# Nanobody mutations against endoribonuclease YbeY

This site on YbeY, an endoribonuclease from an unclassified Planctomycetota bacterium, posed a mixed chemical problem. Hydrophobic and aromatic side chains lay among several carboxylates and an arginine, so a binder had to cover nonpolar surface without leaving charged groups unpaired. All structures and outcomes here were predictions, with no binding experiment behind them.

Target: MRIEVSFDVPADLNAEEARRAAEAALAHGGRSDGQLAIIFVSDETLAGLHGRFLGDPSRTDVMAFDLSDEEGAEFEVYISVDRAREVSASRSVSLQRELALYLVHGTLHLCGHDDHDEDARASMRRAETTIMDSLGYPRDDAPHEYASE

Starting nanobody: DVQLVESGGGLVQPGGSLRLSCAASGRSVRLFTTGWFRQAPGKAREFVVAIGLLRITYDAVSLEGRFTISRDNAKNTVYLQINSLRPEDTAVYYCASPSRVLVDDVVEEEDFDYWGQGTLVTVSS

A model of the two together, with the target as the first chain:
Amino acid sequence: MRIEVSFDVPADLNAEEARRAAEAALAHGGRSDGQLAIIFVSDETLAGLHGRFLGDPSRTDVMAFDLSDEEGAEFEVYISVDRAREVSASRSVSLQRELALYLVHGTLHLCGHDDHDEDARASMRRAETTIMDSLGYPRDDAPHEYASE
Amino acid sequence: DVQLVESGGGLVQPGGSLRLSCAASGRSVRLFTTGWFRQAPGKAREFVVAIGLLRITYDAVSLEGRFTISRDNAKNTVYLQINSLRPEDTAVYYCASPSRVLVDDVVEEEDFDYWGQGTLVTVSS
Repeated sequence: MRIEVSFDVPADLNAEEARRAAEAALAHGGRSDGQLAIIFVSDETLAGLHGRFLGDPSRTDVMAFDLSDEEGAEFEVYISVDRAREVSASRSVSLQRELALYLVHGTLHLCGHDDHDEDARASMRRAETTIMDSLGYPRDDAPHEYASE
Repeated sequence: DVQLVESGGGLVQPGGSLRLSCAASGRSVRLFTTGWFRQAPGKAREFVVAIGLLRITYDAVSLEGRFTISRDNAKNTVYLQINSLRPEDTAVYYCASPSRVLVDDVVEEEDFDYWGQGTLVTVSS
């Protein structure tokens, strides 16, 4: 998987750390082929994309898009730095840890995970825990709750 | 440094076709919007077409679909296919890219920060 990282806004997670988190999630999810772009954006930018593509201008943490076609697998993951900063402060975890979690979450969606029902959500949270542990990030004391997709 | 280099301009007959190229360096055409503008003699520079994230394309309505944008991520190059060429298409064509992610439906010249030197297209009358 070719992984590209772009910072539309500054983030406390650097490109090497973001790539490592994405690689861990892809390895867990069994994806090896294609291209993945990871884009760190403001709340305003992500809400604009959310409204444009889902008809919902409300805030969201992360969006993941499968743009694959007959020529190959192509994925884009957008992460709100503003939302991560807000949530990390309220949960007393580092911003880097929260950004990595959003990245892992979005990437797992591209690997076929979902969180729309209780069993799928539990499976996804177990995958997140396994991957975040492998990256050396501290565990959550309570289940993480993402904004609506 | 970000650089955009246009090529493929020249003299063509009315009704013909031409393909312009914009080779980018210093940034990925996959990650950043890349667009085409043109400036006819004695006229203001005007928007033609752009392609951005999520494979979104932006078109100037007045061009009647004769202009098609595409990109090749492996070559880091964006293409402008111009069909059914008319004398009024005679202009210098510029490749441009913003410094920020664009989310608006309307493309403004002032959103674009990086510009190529341009390539001349002349349609004989």

Both chains are numbered sequentially, without an antibody numbering scheme. Every mutation was in the nanobody, and each design was built on and compared with the baseline, the best design up to that point.

## Leu31→Tyr

Consider Leu31→Tyr in CDR1, which worsened predicted binding. Leucine had only grazed target Glu4, Ser6, Ala37 and Ile39, whereas tyrosine lay against them and hydrogen-bonded to Glu4. However, binder Arg100 lost its salt bridge to target Asp8, and binder Leu54 and Val103 lost backbone hydrogen bonds. The larger ring may have filled its own site at the other loops' expense.

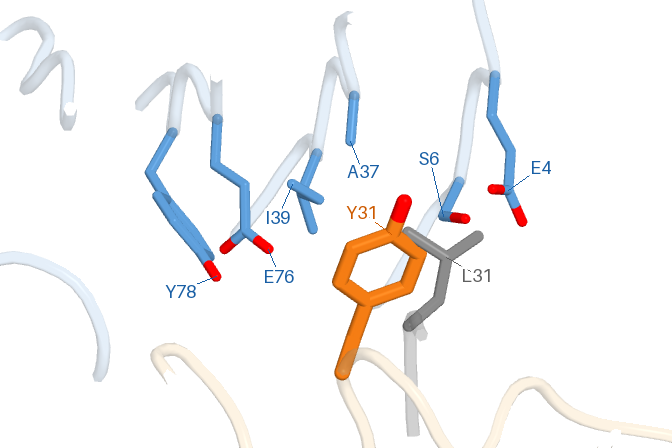
Leu31→Tyr near target Glu4, Ser6, Ala37 and Ile39, with the old side chain gray, the new one orange and target residues blue. Throughout, dashed lines are the polar contacts of just the one model drawn; the discussion ignores those that don't recur across predictions.

## Phe32→Tyr

The thing to know about Phe32→Tyr is that it weakened the modelled interaction. This CDR1 phenylalanine had brushed target Ser6, while tyrosine found no lasting partner, and binder Val101 came away from target Thr45. In this design, the added hydroxyl appeared to earn nothing.

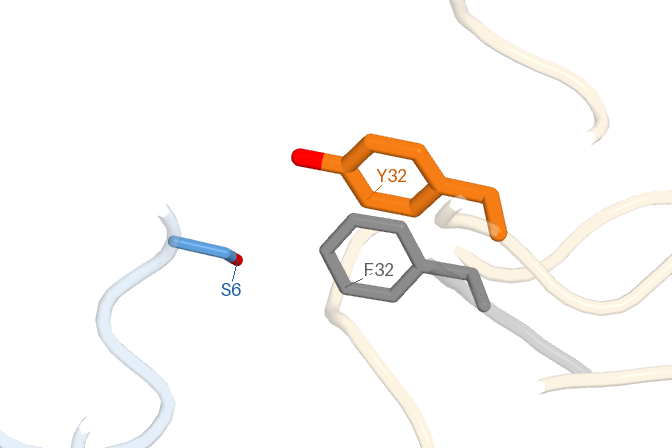
Phe32→Tyr beside target Ser6.

## Asp105→Asn

With Asp105→Asn in CDR3, predicted binding held steady. Removing the charge reduced a salt bridge with target Arg52 to a glancing contact, while binder Leu31 settled against target Ser6. The ion pair seemed to contribute little on balance, perhaps because water competed for it. Asp105 stayed.

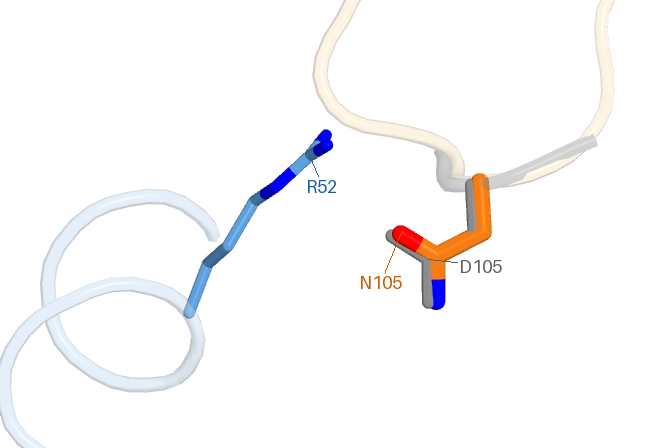
Asp105→Asn beside target Arg52.

## Asp104→Asn

In the Asp104→Asn variant, the computed interaction was about the same. Both residues hydrogen-bonded to target Arg52 through their backbone, although neighboring binder Val103 lost its own such bond. This CDR3 position apparently did not need a charged side chain. The baseline was unchanged.

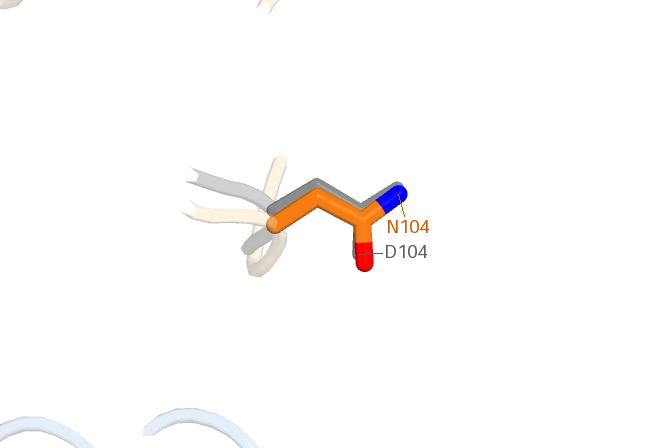
Asp104→Asn, with no target residue close enough to be drawn.

## Arg30→Tyr, Phe32→Ala and Val101→Thr

Together, Arg30→Tyr, Phe32→Ala and Val101→Thr worsened predicted binding. In CDR1, Tyr30 gave up arginine's salt bridge to target Glu74 and spread over Glu4 and Gln35 through Ala37, while Ala32 made no stable contact. In CDR3, Thr101 added a hydrogen bond to target Asp8, but binder Arg100 lost its salt bridge there. The new contacts did not yield a better design, and no single mutation could be blamed.

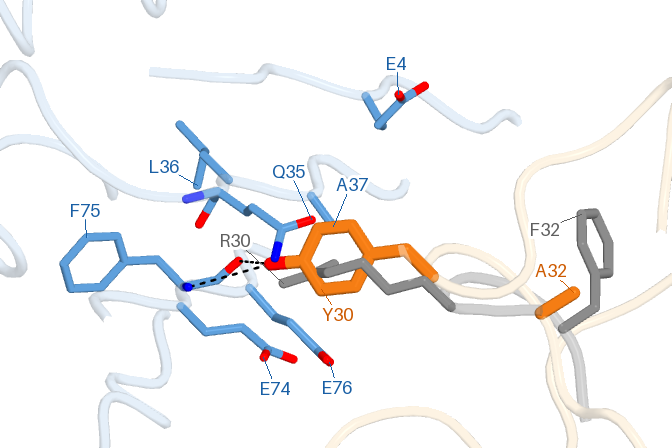
Arg30→Tyr and Phe32→Ala, with target Glu4, Gln35, Ala37 and Glu74 among the residues drawn.

## Leu31→Arg and Val101→His

Leu31→Arg with Val101→His greatly weakened the predicted interaction. The nanobody could not be placed reliably, so there were no new contacts to interpret. Leu31 had sat near target Ala37 and Ile39, and Val101 against Asp8 and Thr45. Larger polar groups may have fitted poorly at either spot.

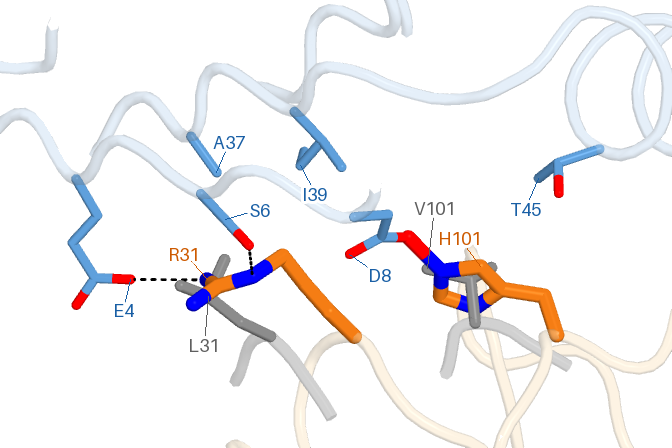
Leu31→Arg and Val101→His, shown with target Glu4, Ser6, Asp8, Ala37, Ile39 and Thr45.

## Phe32→Tyr and Arg55→Thr

With Phe32→Tyr and Arg55→Thr, modelled binding stayed about level. In CDR2, threonine gave up arginine's salt bridges to target Asp69 and Glu74 and kept only slight contact with Leu67. Tyr32 now rested on target Asp8, as did binder Leu31, and binder Leu53 reached target Leu49. New packing may have offset the lost polar bonds. Neither mutation was kept.

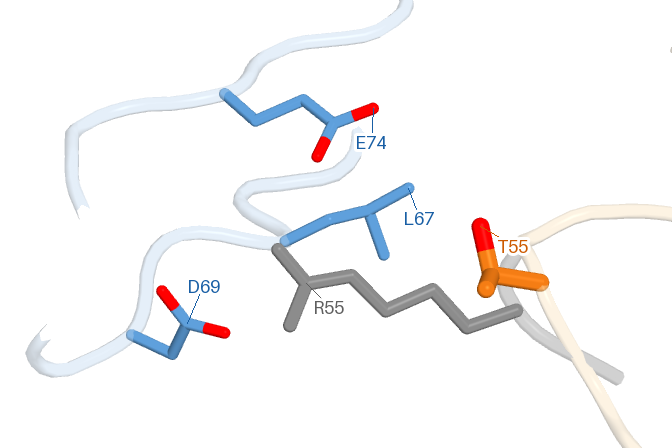
Arg55→Thr near target Leu67, Asp69 and Glu74.

## Leu53→Pro, Arg55→Gly and Val101→Ile

In the Leu53→Pro, Arg55→Gly and Val101→Ile variant, the predicted interaction was weakened. Pro53 in CDR2 largely withdrew from target Tyr78, and Gly55 retained none of arginine's contacts. Ile101 still lay against target Asp8 and Thr45 but lacked valine's backbone hydrogen bond. Proline restricts a backbone and glycine loosens it, so CDR2 may have changed shape as well as losing contacts.

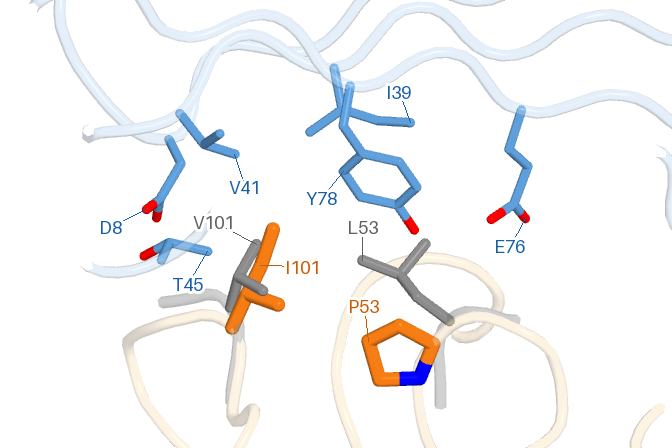
Val101→Ile and Leu53→Pro, with target Asp8, Thr45 and Tyr78 among the residues drawn.

## Phe32→Tyr, Ile56→Trp and Asp104→Gly

The combination of Phe32→Tyr, Ile56→Trp and Asp104→Gly improved predicted binding and became the baseline. Tyr32 both leaned on and hydrogen-bonded to target Asp8, which lost its salt bridge to binder Arg100 and its bond to the binder's Val101 backbone. In CDR2, Trp56 covered target Arg52 and Phe53 as isoleucine had, but with a broad ring suited to cationic and aromatic neighbors. Gly104 kept the backbone bond to target Arg52.

Since Phe32→Tyr alone had fared worse, any benefit from it apparently depended on the accompanying mutations.

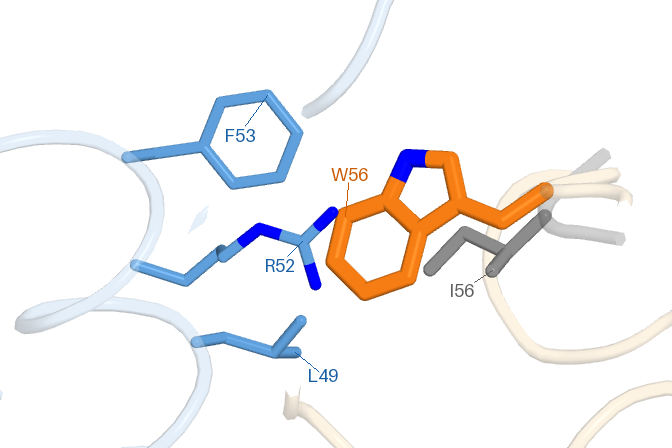
Ile56→Trp beside target Leu49, Arg52 and Phe53.

## Leu53→Asn and Leu54→Met

Leu53→Asn with Leu54→Met strengthened the modelled interaction, and both CDR2 mutations were carried forward. Asn53 traded packing on target Leu49 and Tyr78 for a hydrogen bond to Tyr78. Met54 left Tyr78, stayed against target Phe53, Phe65 and Leu67, and restored a backbone hydrogen bond to Glu76. Binder Leu31 also gained contact with target Ala37 and Glu76. Flexible methionine may have fitted the hydrophobic cluster while letting the backbone approach, though the two mutations were not separated.

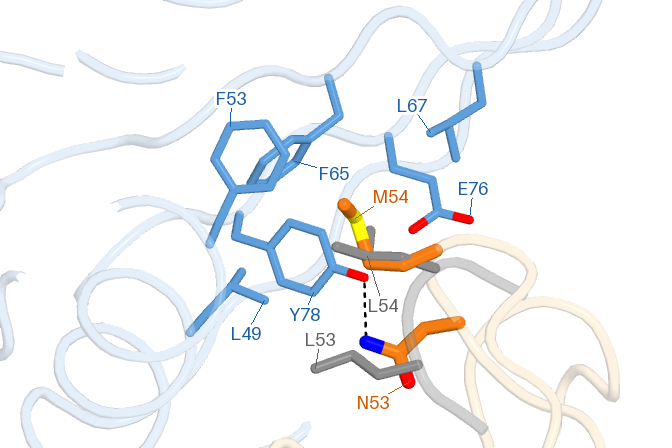
Leu54→Met and Leu53→Asn among target Leu49, Phe53, Phe65, Leu67, Glu76 and Tyr78.

## Arg100→Lys, Val101→Thr and Val103→Ile

With Arg100→Lys, Val101→Thr and Val103→Ile, all in CDR3, predicted binding dropped sharply. Arginine had lain against target Asp8 and hydrogen-bonded to its backbone, whereas lysine scarcely reached it. Thr101 gained a hydrogen bond to that aspartate as binder Tyr32 lost one, and both Thr101 and Ile103 added contact with target Thr45. These conservative-looking changes may have upset the arrangement around target Asp8.

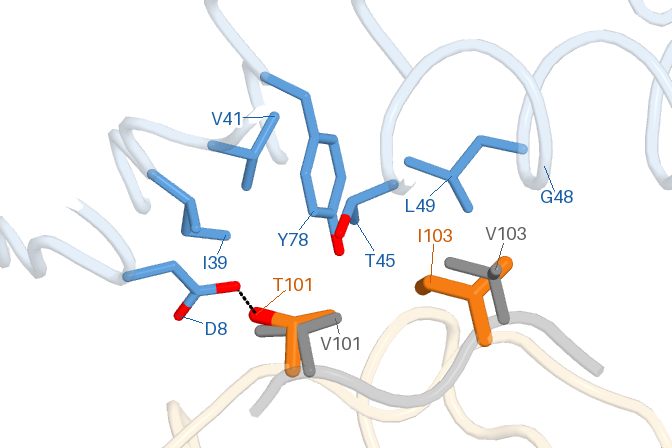
Val103→Ile and Val101→Thr, with target Asp8, Thr45, Gly48 and Leu49 among the residues drawn.

## Val103→Trp

In the Val103→Trp variant, the computed interaction was greatly weakened. Valine had nestled against the target helix at Gly48 and Leu49, with a backbone hydrogen bond to Arg52. Tryptophan extended to target Thr45 but lost that bond, while binder Trp56 left target Leu49 and binder Arg100 no longer rested on target Asp8. The bulky ring probably held the loop away from the helix.

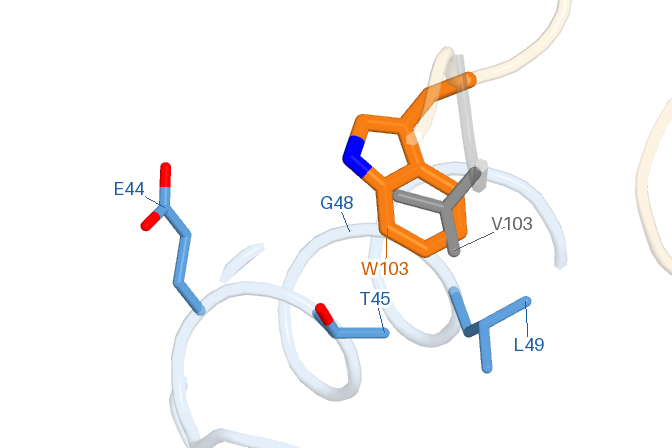
Val103→Trp against target Glu44, Thr45, Gly48 and Leu49.

## Asn53→Ser and Tyr58→Lys

Asn53→Ser with Tyr58→Lys worsened predicted binding. Serine preserved the hydrogen bond to target Tyr78, but Lys58, also in CDR2, lost tyrosine's bond to target Arg52 and found no replacement. Binder Trp56 and Arg100 also lost packing. A positive charge near the target's arginine was a plausible liability, although it was not tested alone.

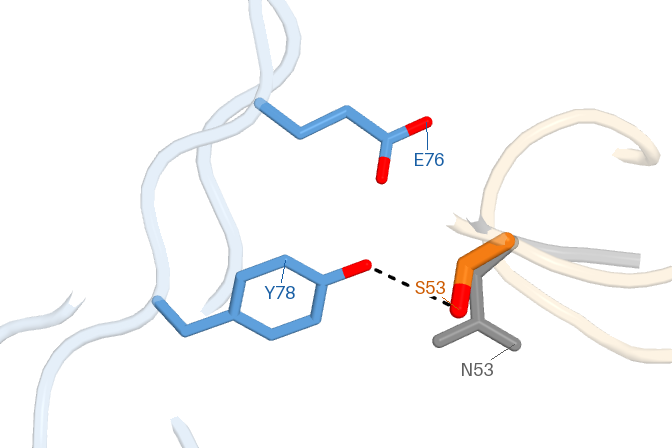
Asn53→Ser near target Glu76 and Tyr78.

## Arg100→Gly

Arg100→Gly greatly weakened the predicted interaction. Glycine had no side chain to lay against target Asp8 or bond to its backbone, and new packing by binder Tyr58 and Val103 did not compensate. The arginine mattered even without a salt bridge, perhaps through its reach and hydrogen-bonding geometry, or because glycine also loosened CDR3.

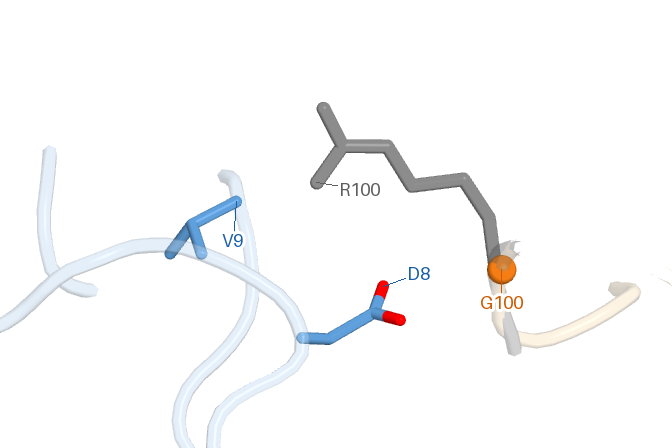
Arg100→Gly beside target Asp8 and Val9.

## Arg30→Thr

With Arg30→Thr, modelled binding rose, and this design became the baseline. Arginine had formed salt bridges with target Glu4 and Glu74 and bonded to the backbone of Gln35 and Phe75. Threonine simply hydrogen-bonded to target Glu4. Meanwhile, the binder's framework joined in, with Arg71 pairing with target Glu74 and Asn73 bonding to target Gln35.

The shorter side chain may have made room for the framework. The Arg71 salt bridge had also appeared in the poorer design containing Arg30→Tyr, so it was no guarantee of improvement.

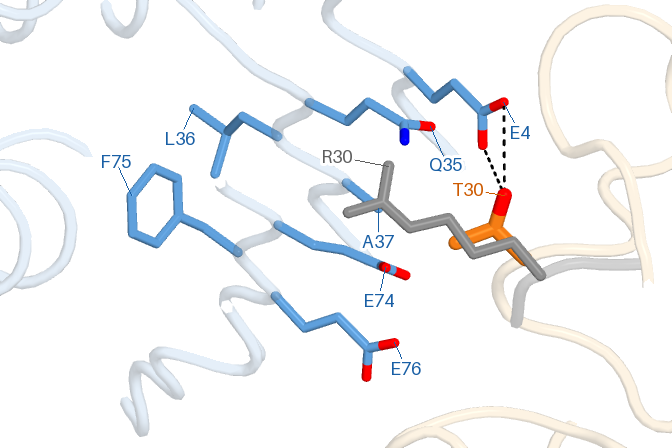
Arg30→Thr, with target Glu4, Gln35, Glu74 and Phe75 among the residues drawn.

## Asn53→Gly, Met54→Leu and Arg55→Gly

In the Asn53→Gly, Met54→Leu and Arg55→Gly variant, the predicted interaction was far weaker, and no reliable bound structure emerged. The glycines removed the side chains that had engaged target Tyr78, Asp69 and Glu74, and may have left CDR2 too flexible. Leu54 had been accommodated in earlier baselines, making it the less likely cause. The baseline stood.

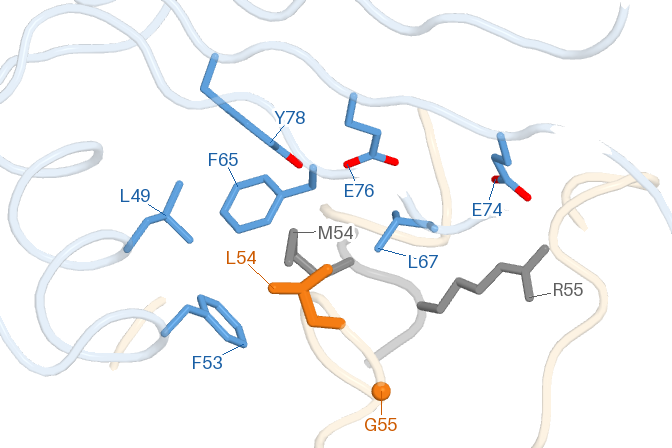
Met54→Leu and Arg55→Gly, with target Phe53, Phe65, Leu67 and Glu74 among the residues drawn.

## The final design

The best design carried Arg30→Thr, Phe32→Tyr, Leu53→Asn, Leu54→Met, Ile56→Trp and Asp104→Gly. It was predicted to bind far better than the starting nanobody, with a confidently modelled interface.

Final nanobody: DVQLVESGGGLVQPGGSLRLSCAASGRSVTLYTTGWFRQAPGKAREFVVAIGNMRWTYDAVSLEGRFTISRDNAKNTVYLQINSLRPEDTAVYYCASPSRVLVGDVVEEEDFDYWGQGTLVTVSS

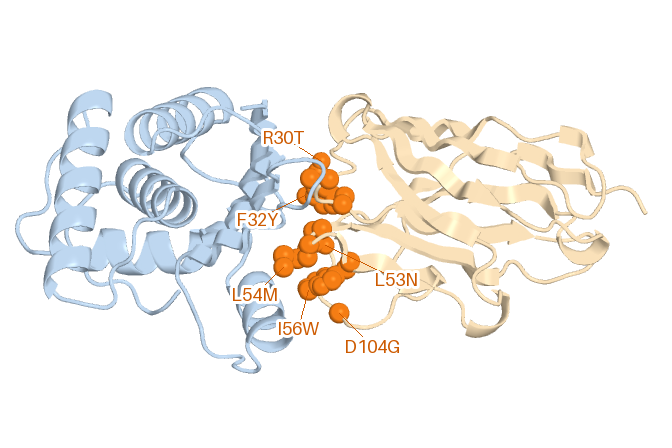
The final complex, with the target pale blue, the binder pale orange and side chains that differ from the start as orange spheres.

## What this target wanted from a binder

In CDR3, the predictions favored Arg100 against target Asp8 and compact valines at 101 and 103, beside the target's Thr45-to-Leu49 helix. Removing the side chain at 100 or placing a bulky ring at 103 was especially costly. The charges at binder positions 104 and 105 were individually dispensable.

In CDR2, they favored a hydrogen-bonding residue at 53 for target Tyr78, a flexible hydrophobe at 54 for target Phe53, Phe65 and Leu67, and aromatics at 56 and 58 near target Arg52. These preferences came from combined mutations. Binder Arg55 paired with target Asp69 and Glu74, though one design tolerated threonine there. Designs with glycine at 55, and proline or glycine at 53, fared worse.

In CDR1, they favored small polar residues at 28 and 30 for target Glu4, leucine over larger residues at 31, and tyrosine at 32 in a setting where it bonded to target Asp8. Overall, the predictions favored side chains that let all the loops and the framework sit against the target together, and disfavored added bulk that gained local contacts while displacing others.